# Nanobody substitutions against a zinc-finger domain protein

The target was a transcription factor zinc-finger domain-containing protein from Pseudomonadota.

Target sequence: MLDERTMRDFGARDEDEQQAFLTQTWCDKCQQANLGMHTVIEYELKGVLFIEGKCTGCGEPVLTELTDDDF

Starting nanobody, numbered sequentially: QLQLVESGGGLVQAGGSLRLSCTASGSTHHMGWFRQGPGKEREFVAYISGIIGLTYYADSVKGRFTISRDNAKNTLYLQMNSLKSEDTAVYYCAAIKYGFYGDAVWGKGTRVTVSS

Folding the sequences together gives this model.
Amino acid sequence: MLDERTMRDFGARDEDEQQAFLTQTWCDKCQQANLGMHTVIEYELKGVLFIEGKCTGCGEPVLTELTDDDF
Amino acid sequence: QLQLVESGGGLVQAGGSLRLSCTASGSTHHMGWFRQGPGKEREFVAYISGIIGLTYYADSVKGRFTISRDNAKNTLYLQMNSLKSEDTAVYYCAAIKYGFYGDAVWGKGTRVTVSS
């Protein structure tokens, strides 16, 4: 396990934001949007924030880059 | 309010190439291309993440299409090579707020017609 990751608390995020990240996913193996992910962790690595979980449809890794800015 | 304007569509023969552009009126992070063919639902084409540039492609375009961006110009590109008649569609640029899809801002679209 690499020690470069700084773990963060995904559960502390706003509920709407949590639901957006959990549901608005792309699974490259399934070739489908929005299958969702579970068993998620949030971390910072080299200054970039990530949410990582497992595809609800097939269990393969799903990695989403976070931004802090709204538009 | 963020606005997206696509350009670069047109008529092209099968086997040809086109480059689509999408200019944003302000800062964006995650971006994507989607398309809607005649009588079909809108479908995903390509995605690029805002900071490190992670890319994903629909299998139907892998190896033929390349998504890229020029942050200095607030412009997203789609290089489309080896075009097929099934690539005929209106192509939409999207700015994506969360994850991959959902709370997106959409452009008006640019039409691509691939003739045999």

All structures and binding effects reported here were predicted by computation, not measured.

## K97V

Binder Lys97 lay against target Phe71. Valine was predicted to impair binding, so the starting sequence remained the working design. The variant could not be placed reliably; a short, branched side chain may not reach the ring as lysine did.

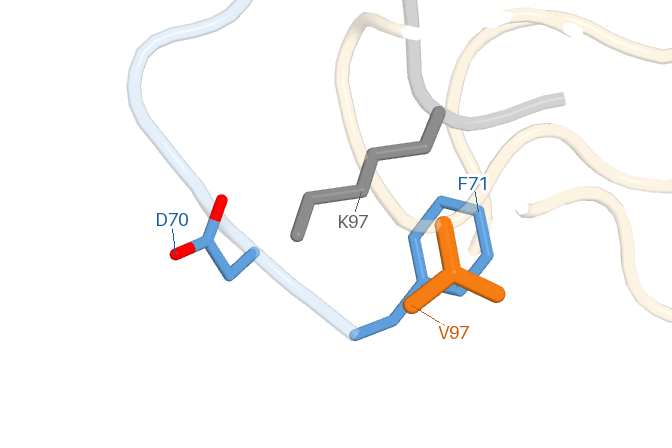
K97V overlaid on the earlier pose, with the old side chain gray, the new one orange, and target Asp70 and Phe71 blue. Throughout, dashed lines are the polar contacts of just the one model drawn; some don't hold up in repeat predictions, and the text doesn't count them.

## I52L

Binder Ile52 contacted target Val48 and Phe50, and its backbone hydrogen-bonded to target Glu65. Leucine gave a large predicted loss and no dependable binding geometry. Because both residues are similarly hydrophobic, shape probably mattered.

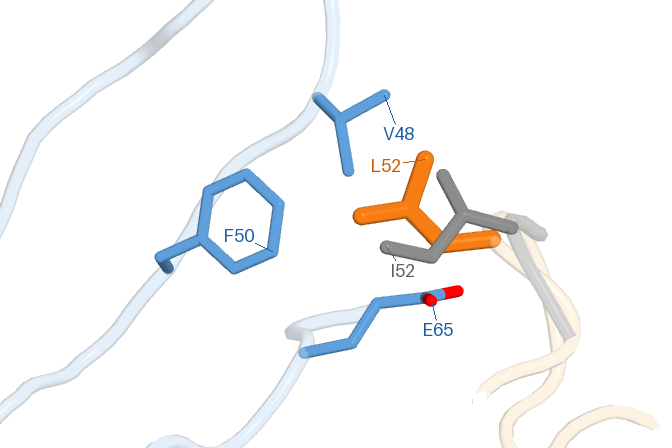
I52L overlaid on the earlier pose, with target Val48, Phe50 and Glu65.

## I52T

Threonine put a smaller, polar residue in place of the same isoleucine beside target Val48 and Phe50. This design was predicted to bind far worse. Its pose was uncertain, but threonine may have surrendered hydrophobic contact while retaining a restrictive branch near the backbone.

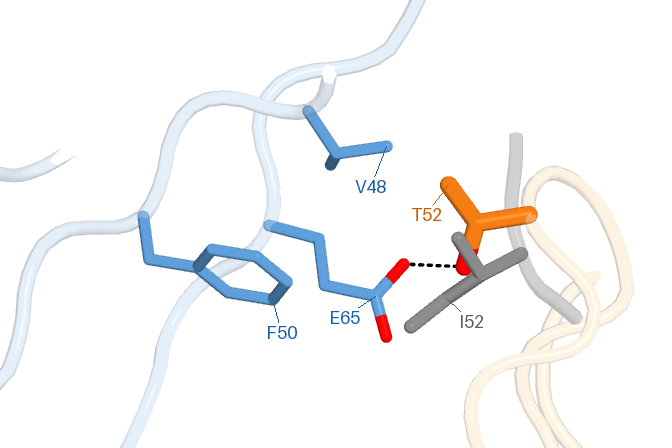
I52T with target Val48, Phe50 and Glu65.

## L54I

Binder Leu54 only grazed target Leu63. Isoleucine was predicted to improve binding and entered the working design. It made only marginal contact with target Leu63 and Glu65. Elsewhere, the backbone of binder Tyr101 gained a hydrogen bond to target Asn34, and binder Asp103 met target Gln24, suggesting an indirect benefit.

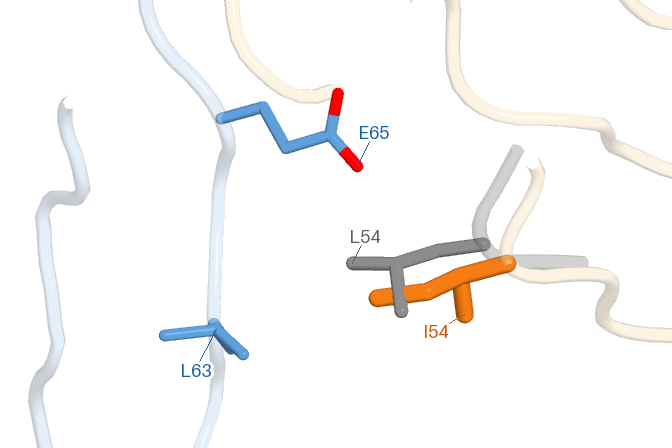
L54I with target Leu63 and Glu65.

## Y101N

Binder Tyr101 bonded to target Asn34 through its backbone. Asparagine was favored by the calculation and carried forward. It only brushed target Gln24, Ala33 and Asn34, but binder Gly50 gained a backbone hydrogen bond to target Glu65, and binder Tyr98 exchanged target Glu17 for Gln24. Binder Leu2 lost contact with target Phe71, and binder Asp103 lost a backbone bond to Gln24. Removing the ring may have let the loop settle differently.

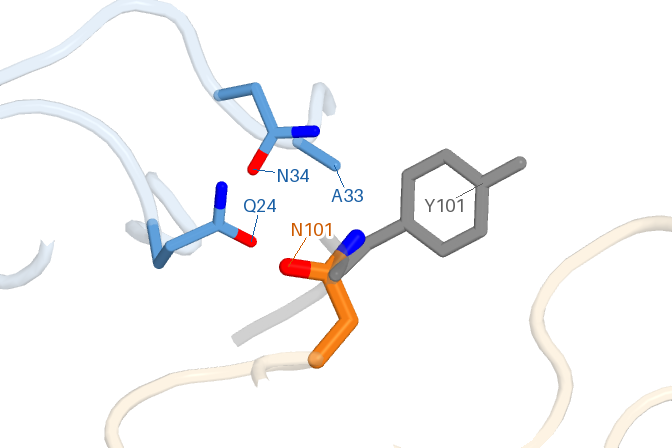
Y101N with target Gln24, Ala33 and Asn34.

## N101F

Phenylalanine replaced binder Asn101, which lightly touched target Gln24, Ala33 and Asn34. The design was expected to be a much weaker binder. The ring rested on Ala33 and binder Asp103 gained hydrogen bonds to Gln24, so the contacts did not explain the loss.

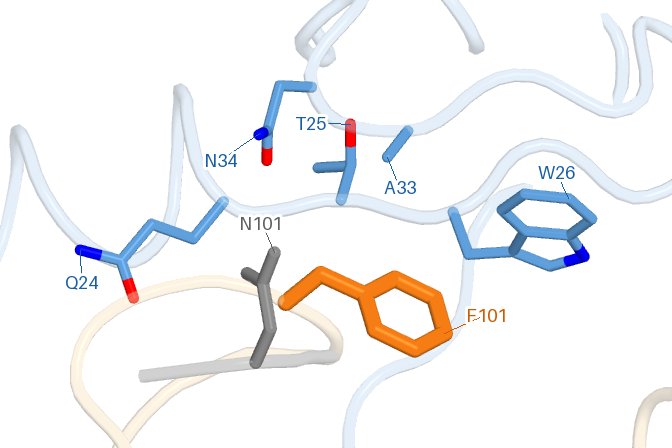
N101F with target Gln24, Thr25, Trp26, Ala33 and Asn34.

## H30Y

Binder His30 packed against target Glu65 and hydrogen-bonded to its backbone. Tyrosine was strongly disfavored by the calculation, and no reliable complex emerged. The longer side chain probably could not reproduce histidine's bonding geometry.

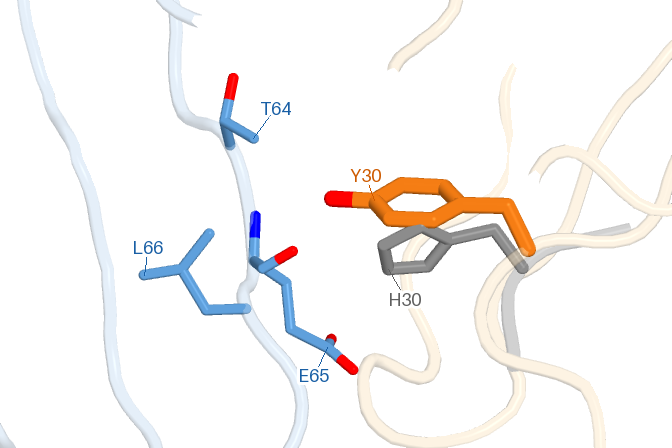
H30Y overlaid on the earlier pose, with target Thr64, Glu65 and Leu66.

## S49T

Binder Ser49 touched and hydrogen-bonded to target Glu65. Threonine was predicted to impair binding severely. Both interactions persisted, although binder Tyr98 lost contact with target Gln24. The extra methyl group may have disturbed a close fit.

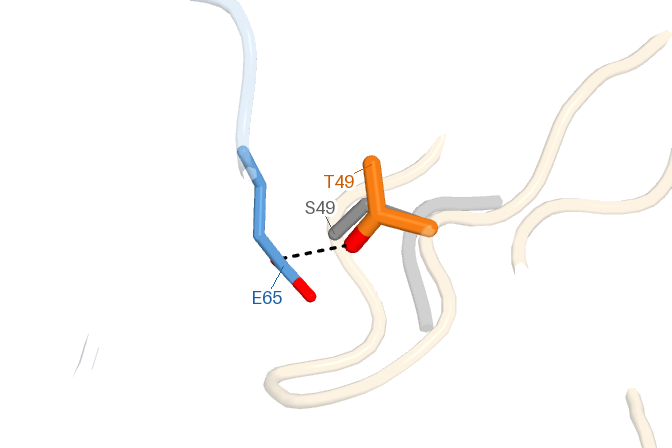
S49T with target Glu65.

## Y98R

Binder Tyr98 lay against the target's helical Ala20 and Phe21 and its loop residues Gln24 and Phe71. Arginine brought a large predicted loss and left the pose unresolved. A flexible, charged chain was probably a poor replacement for a ring on this largely nonpolar patch.

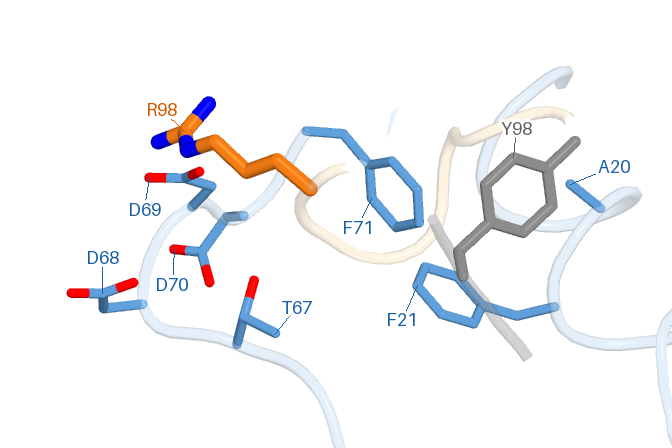
Y98R overlaid on the earlier pose, with target residues including Ala20, Phe21 and Phe71.

## N101H

Histidine replaced binder Asn101 at the fringe of target Gln24, Ala33 and Asn34. The design was predicted to bind much worse and could not be positioned with confidence. Tyrosine, phenylalanine and histidine all ranked below asparagine, suggesting that rings suited this loop position poorly.

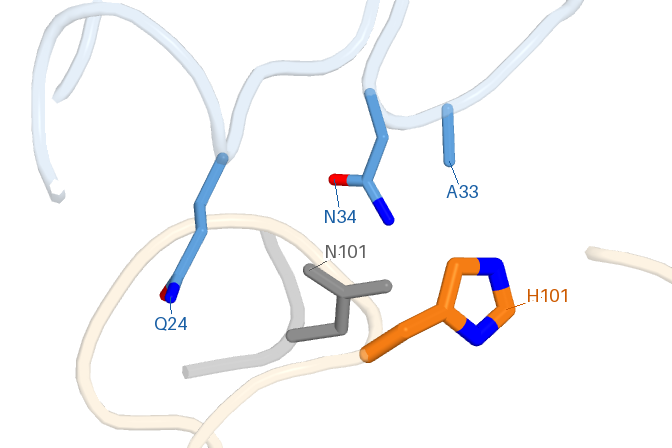
N101H with target Gln24, Ala33 and Asn34.

## I52K

Lysine introduced a positive charge where binder Ile52 met target Val48, Phe50 and Glu65. The calculation strongly disfavored it and gave no trustworthy pose. Despite the nearby glutamate, a long, charged chain may have been hard to accommodate beside two hydrophobic residues.

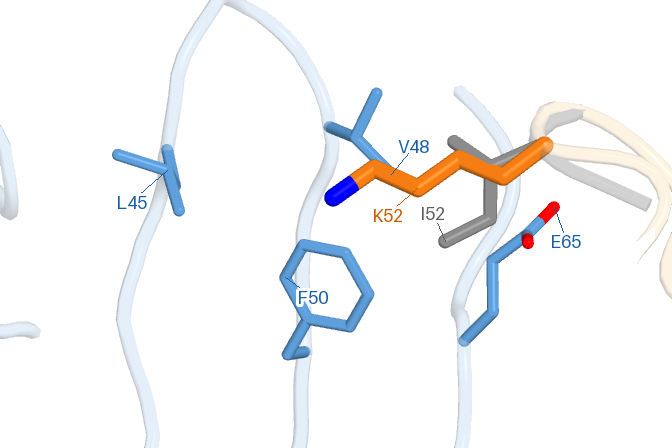
I52K overlaid on the earlier pose, with target Leu45, Val48, Phe50 and Glu65.

## G99S

Binder Gly99 made only glancing contact with target Gln24 and Thr64. The serine design was expected to be a far weaker binder. Ser99 hydrogen-bonded to the Gln24 backbone and packed against Thr64, while binder Tyr98 lost its Gln24 contact. Glycine's small size or backbone freedom may have been worth more than the added bond.

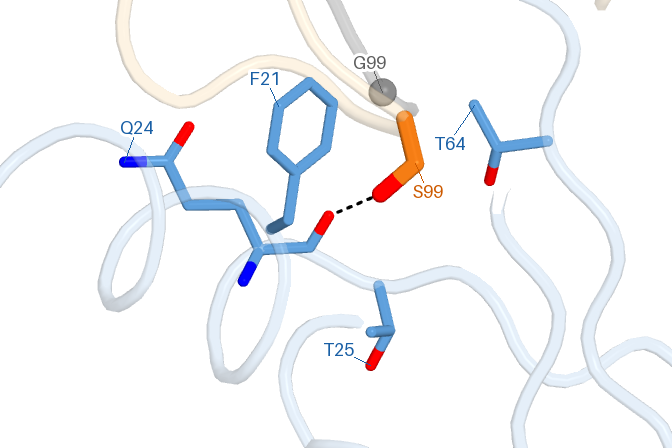
G99S with target Phe21, Gln24, Thr25 and Thr64.

## S49H

Histidine replaced binder Ser49, a hydrogen-bond partner of target Glu65. A large predicted loss followed. No reliable pose was available, but the ring probably needed more room than the site offered.

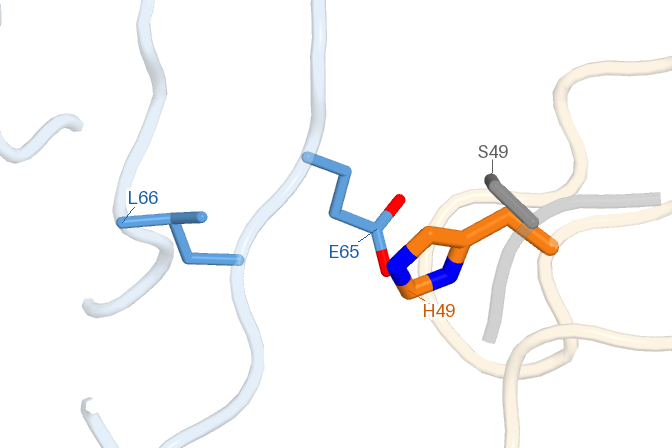
S49H overlaid on the earlier pose, with target Glu65 and Leu66.

## H29S

In the working design, binder His29 rested on Thr67 in a target loop. Serine was predicted to bind far worse. It kept that contact and added hydrogen bonds to target Thr67 and Asp69, so the contacts offered no clear explanation.

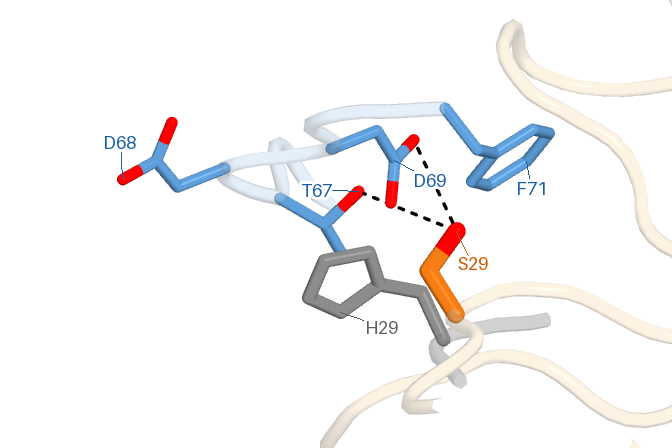
H29S with target Thr67, Asp68, Asp69 and Phe71.

## S49N

Asparagine offered an amide in place of the binder Ser49 hydroxyl that bonded to target Glu65. It was predicted to impair binding greatly, and the arrangement of the complex was uncertain. All three replacements were larger than serine, consistent with a tight size limit.

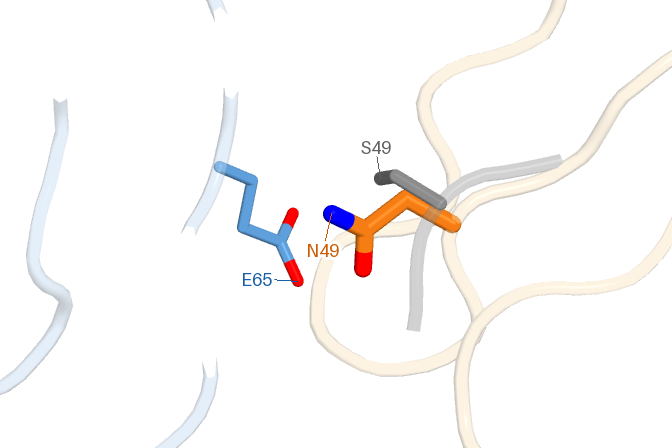
S49N overlaid on the earlier pose, with target Glu65.

## H30T

Threonine replaced binder His30, which reached the backbone of target Glu65. The design was heavily disfavored by the calculation and lacked a dependable pose. With both longer and shorter replacements ranking poorly, histidine's particular reach and shape appeared important.

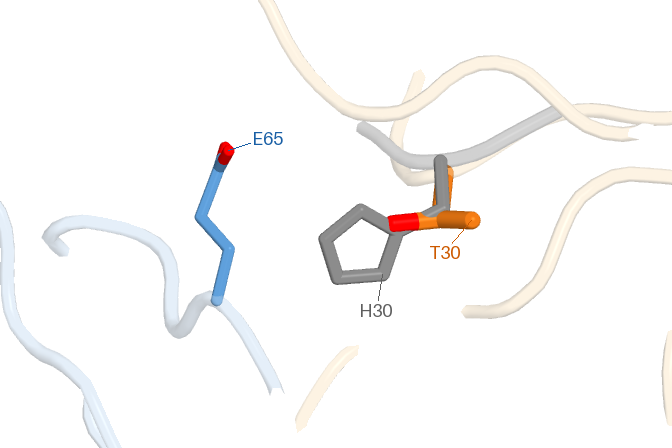
H30T overlaid on the earlier pose, with target Glu65.

## I52S

Serine removed the hydrophobic bulk with which binder Ile52 contacted target Val48 and Phe50. It was predicted to improve binding and joined the working design. Ser52 kept the backbone hydrogen bond to target Glu65 and added one from its side chain, while binder Ile54 took up contact with Phe50. An unbranched serine may have oriented its hydroxyl in a way that threonine, tried before L54I and Y101N, could not.

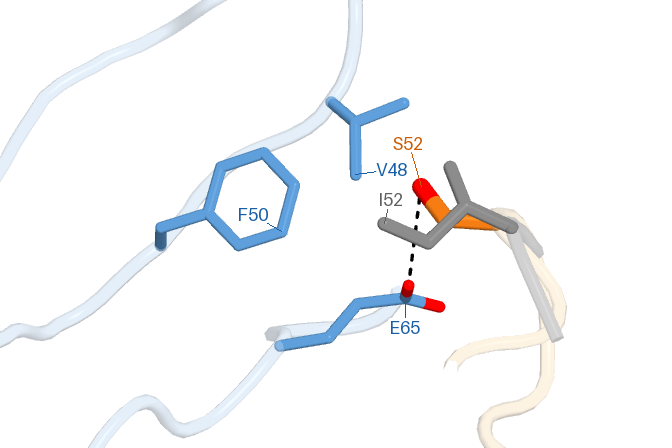
I52S with target Val48, Phe50 and Glu65.

## H29K

Binder His29 now contacted both Thr67 and Asp69 of the target. Lysine produced a large predicted loss and was not retained. It kept both contacts but formed no salt bridge with Asp69. Binder His30 gained contact with Thr67, and binder Asn101 hydrogen-bonded to target Asn34. These changes did not account for the loss, although the serine and lysine results together suggested a preference for the histidine ring.

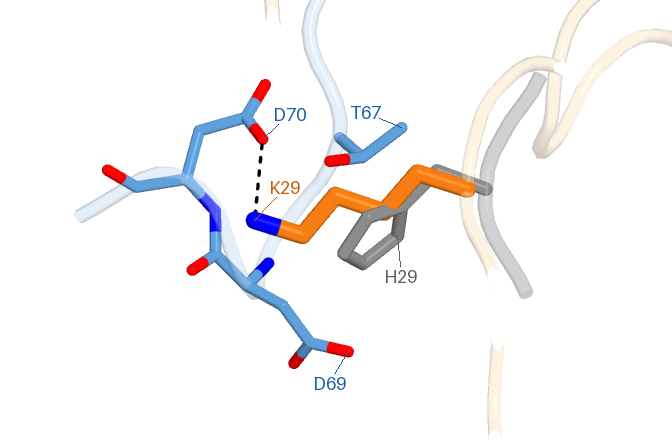
H29K with target Thr67, Asp69 and Asp70.

## The resulting design

The best design combined L54I, Y101N and I52S. It was predicted to bind far better than the starting nanobody, and its interface was modelled with confidence.

Final sequence: QLQLVESGGGLVQAGGSLRLSCTASGSTHHMGWFRQGPGKEREFVAYISGISGITYYADSVKGRFTISRDNAKNTLYLQMNSLKSEDTAVYYCAAIKYGFNGDAVWGKGTRVTVSS

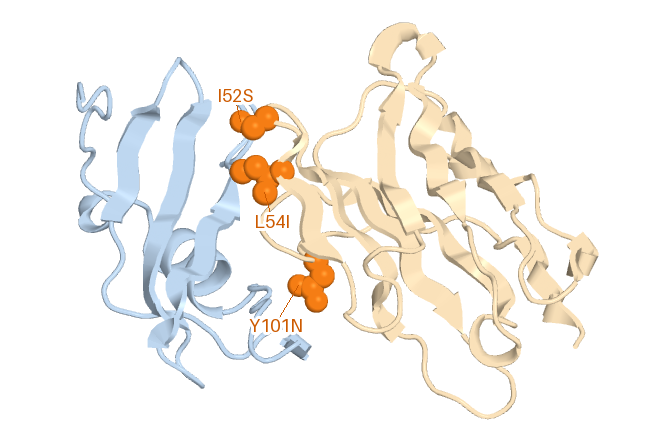
The final complex, with the target pale blue, the binder pale orange and the side chains that differ from the start as orange spheres.

## What the predictions favored

The modelled interface centered on Glu65 in a target strand, which hydrogen-bonded to the side chains of binder His30, Ser49 and Ser52 and the backbone of binder residues 50 to 52. The predictions favored small, unbranched serines at binder positions 49 and 52, and histidines at 29 and 30. They also preferred isoleucine at 54, lysine over valine at 97, an aromatic Tyr98 against the target's nonpolar patch, glycine at 99 and a compact, polar asparagine at 101.

Other contacts were present but were not varied. Binder Phe44, Tyr56 and Phe100 gathered around target Trp26, and binder Ile51 lay against target Val48. Binder Asp59 hydrogen-bonded to target Gln31, and binder Lys62 formed a salt bridge with target Asp28.

On the binder, the predictions disfavored added bulk at 49 or 99, rings at 101, and leucine or threonine at 52. New positive charges at 29, 52 and 98 all gave large predicted losses despite the target's acidity. Extra hydrogen bonds alone were a poor guide to predicted binding, and side-chain size and shape appeared to matter more.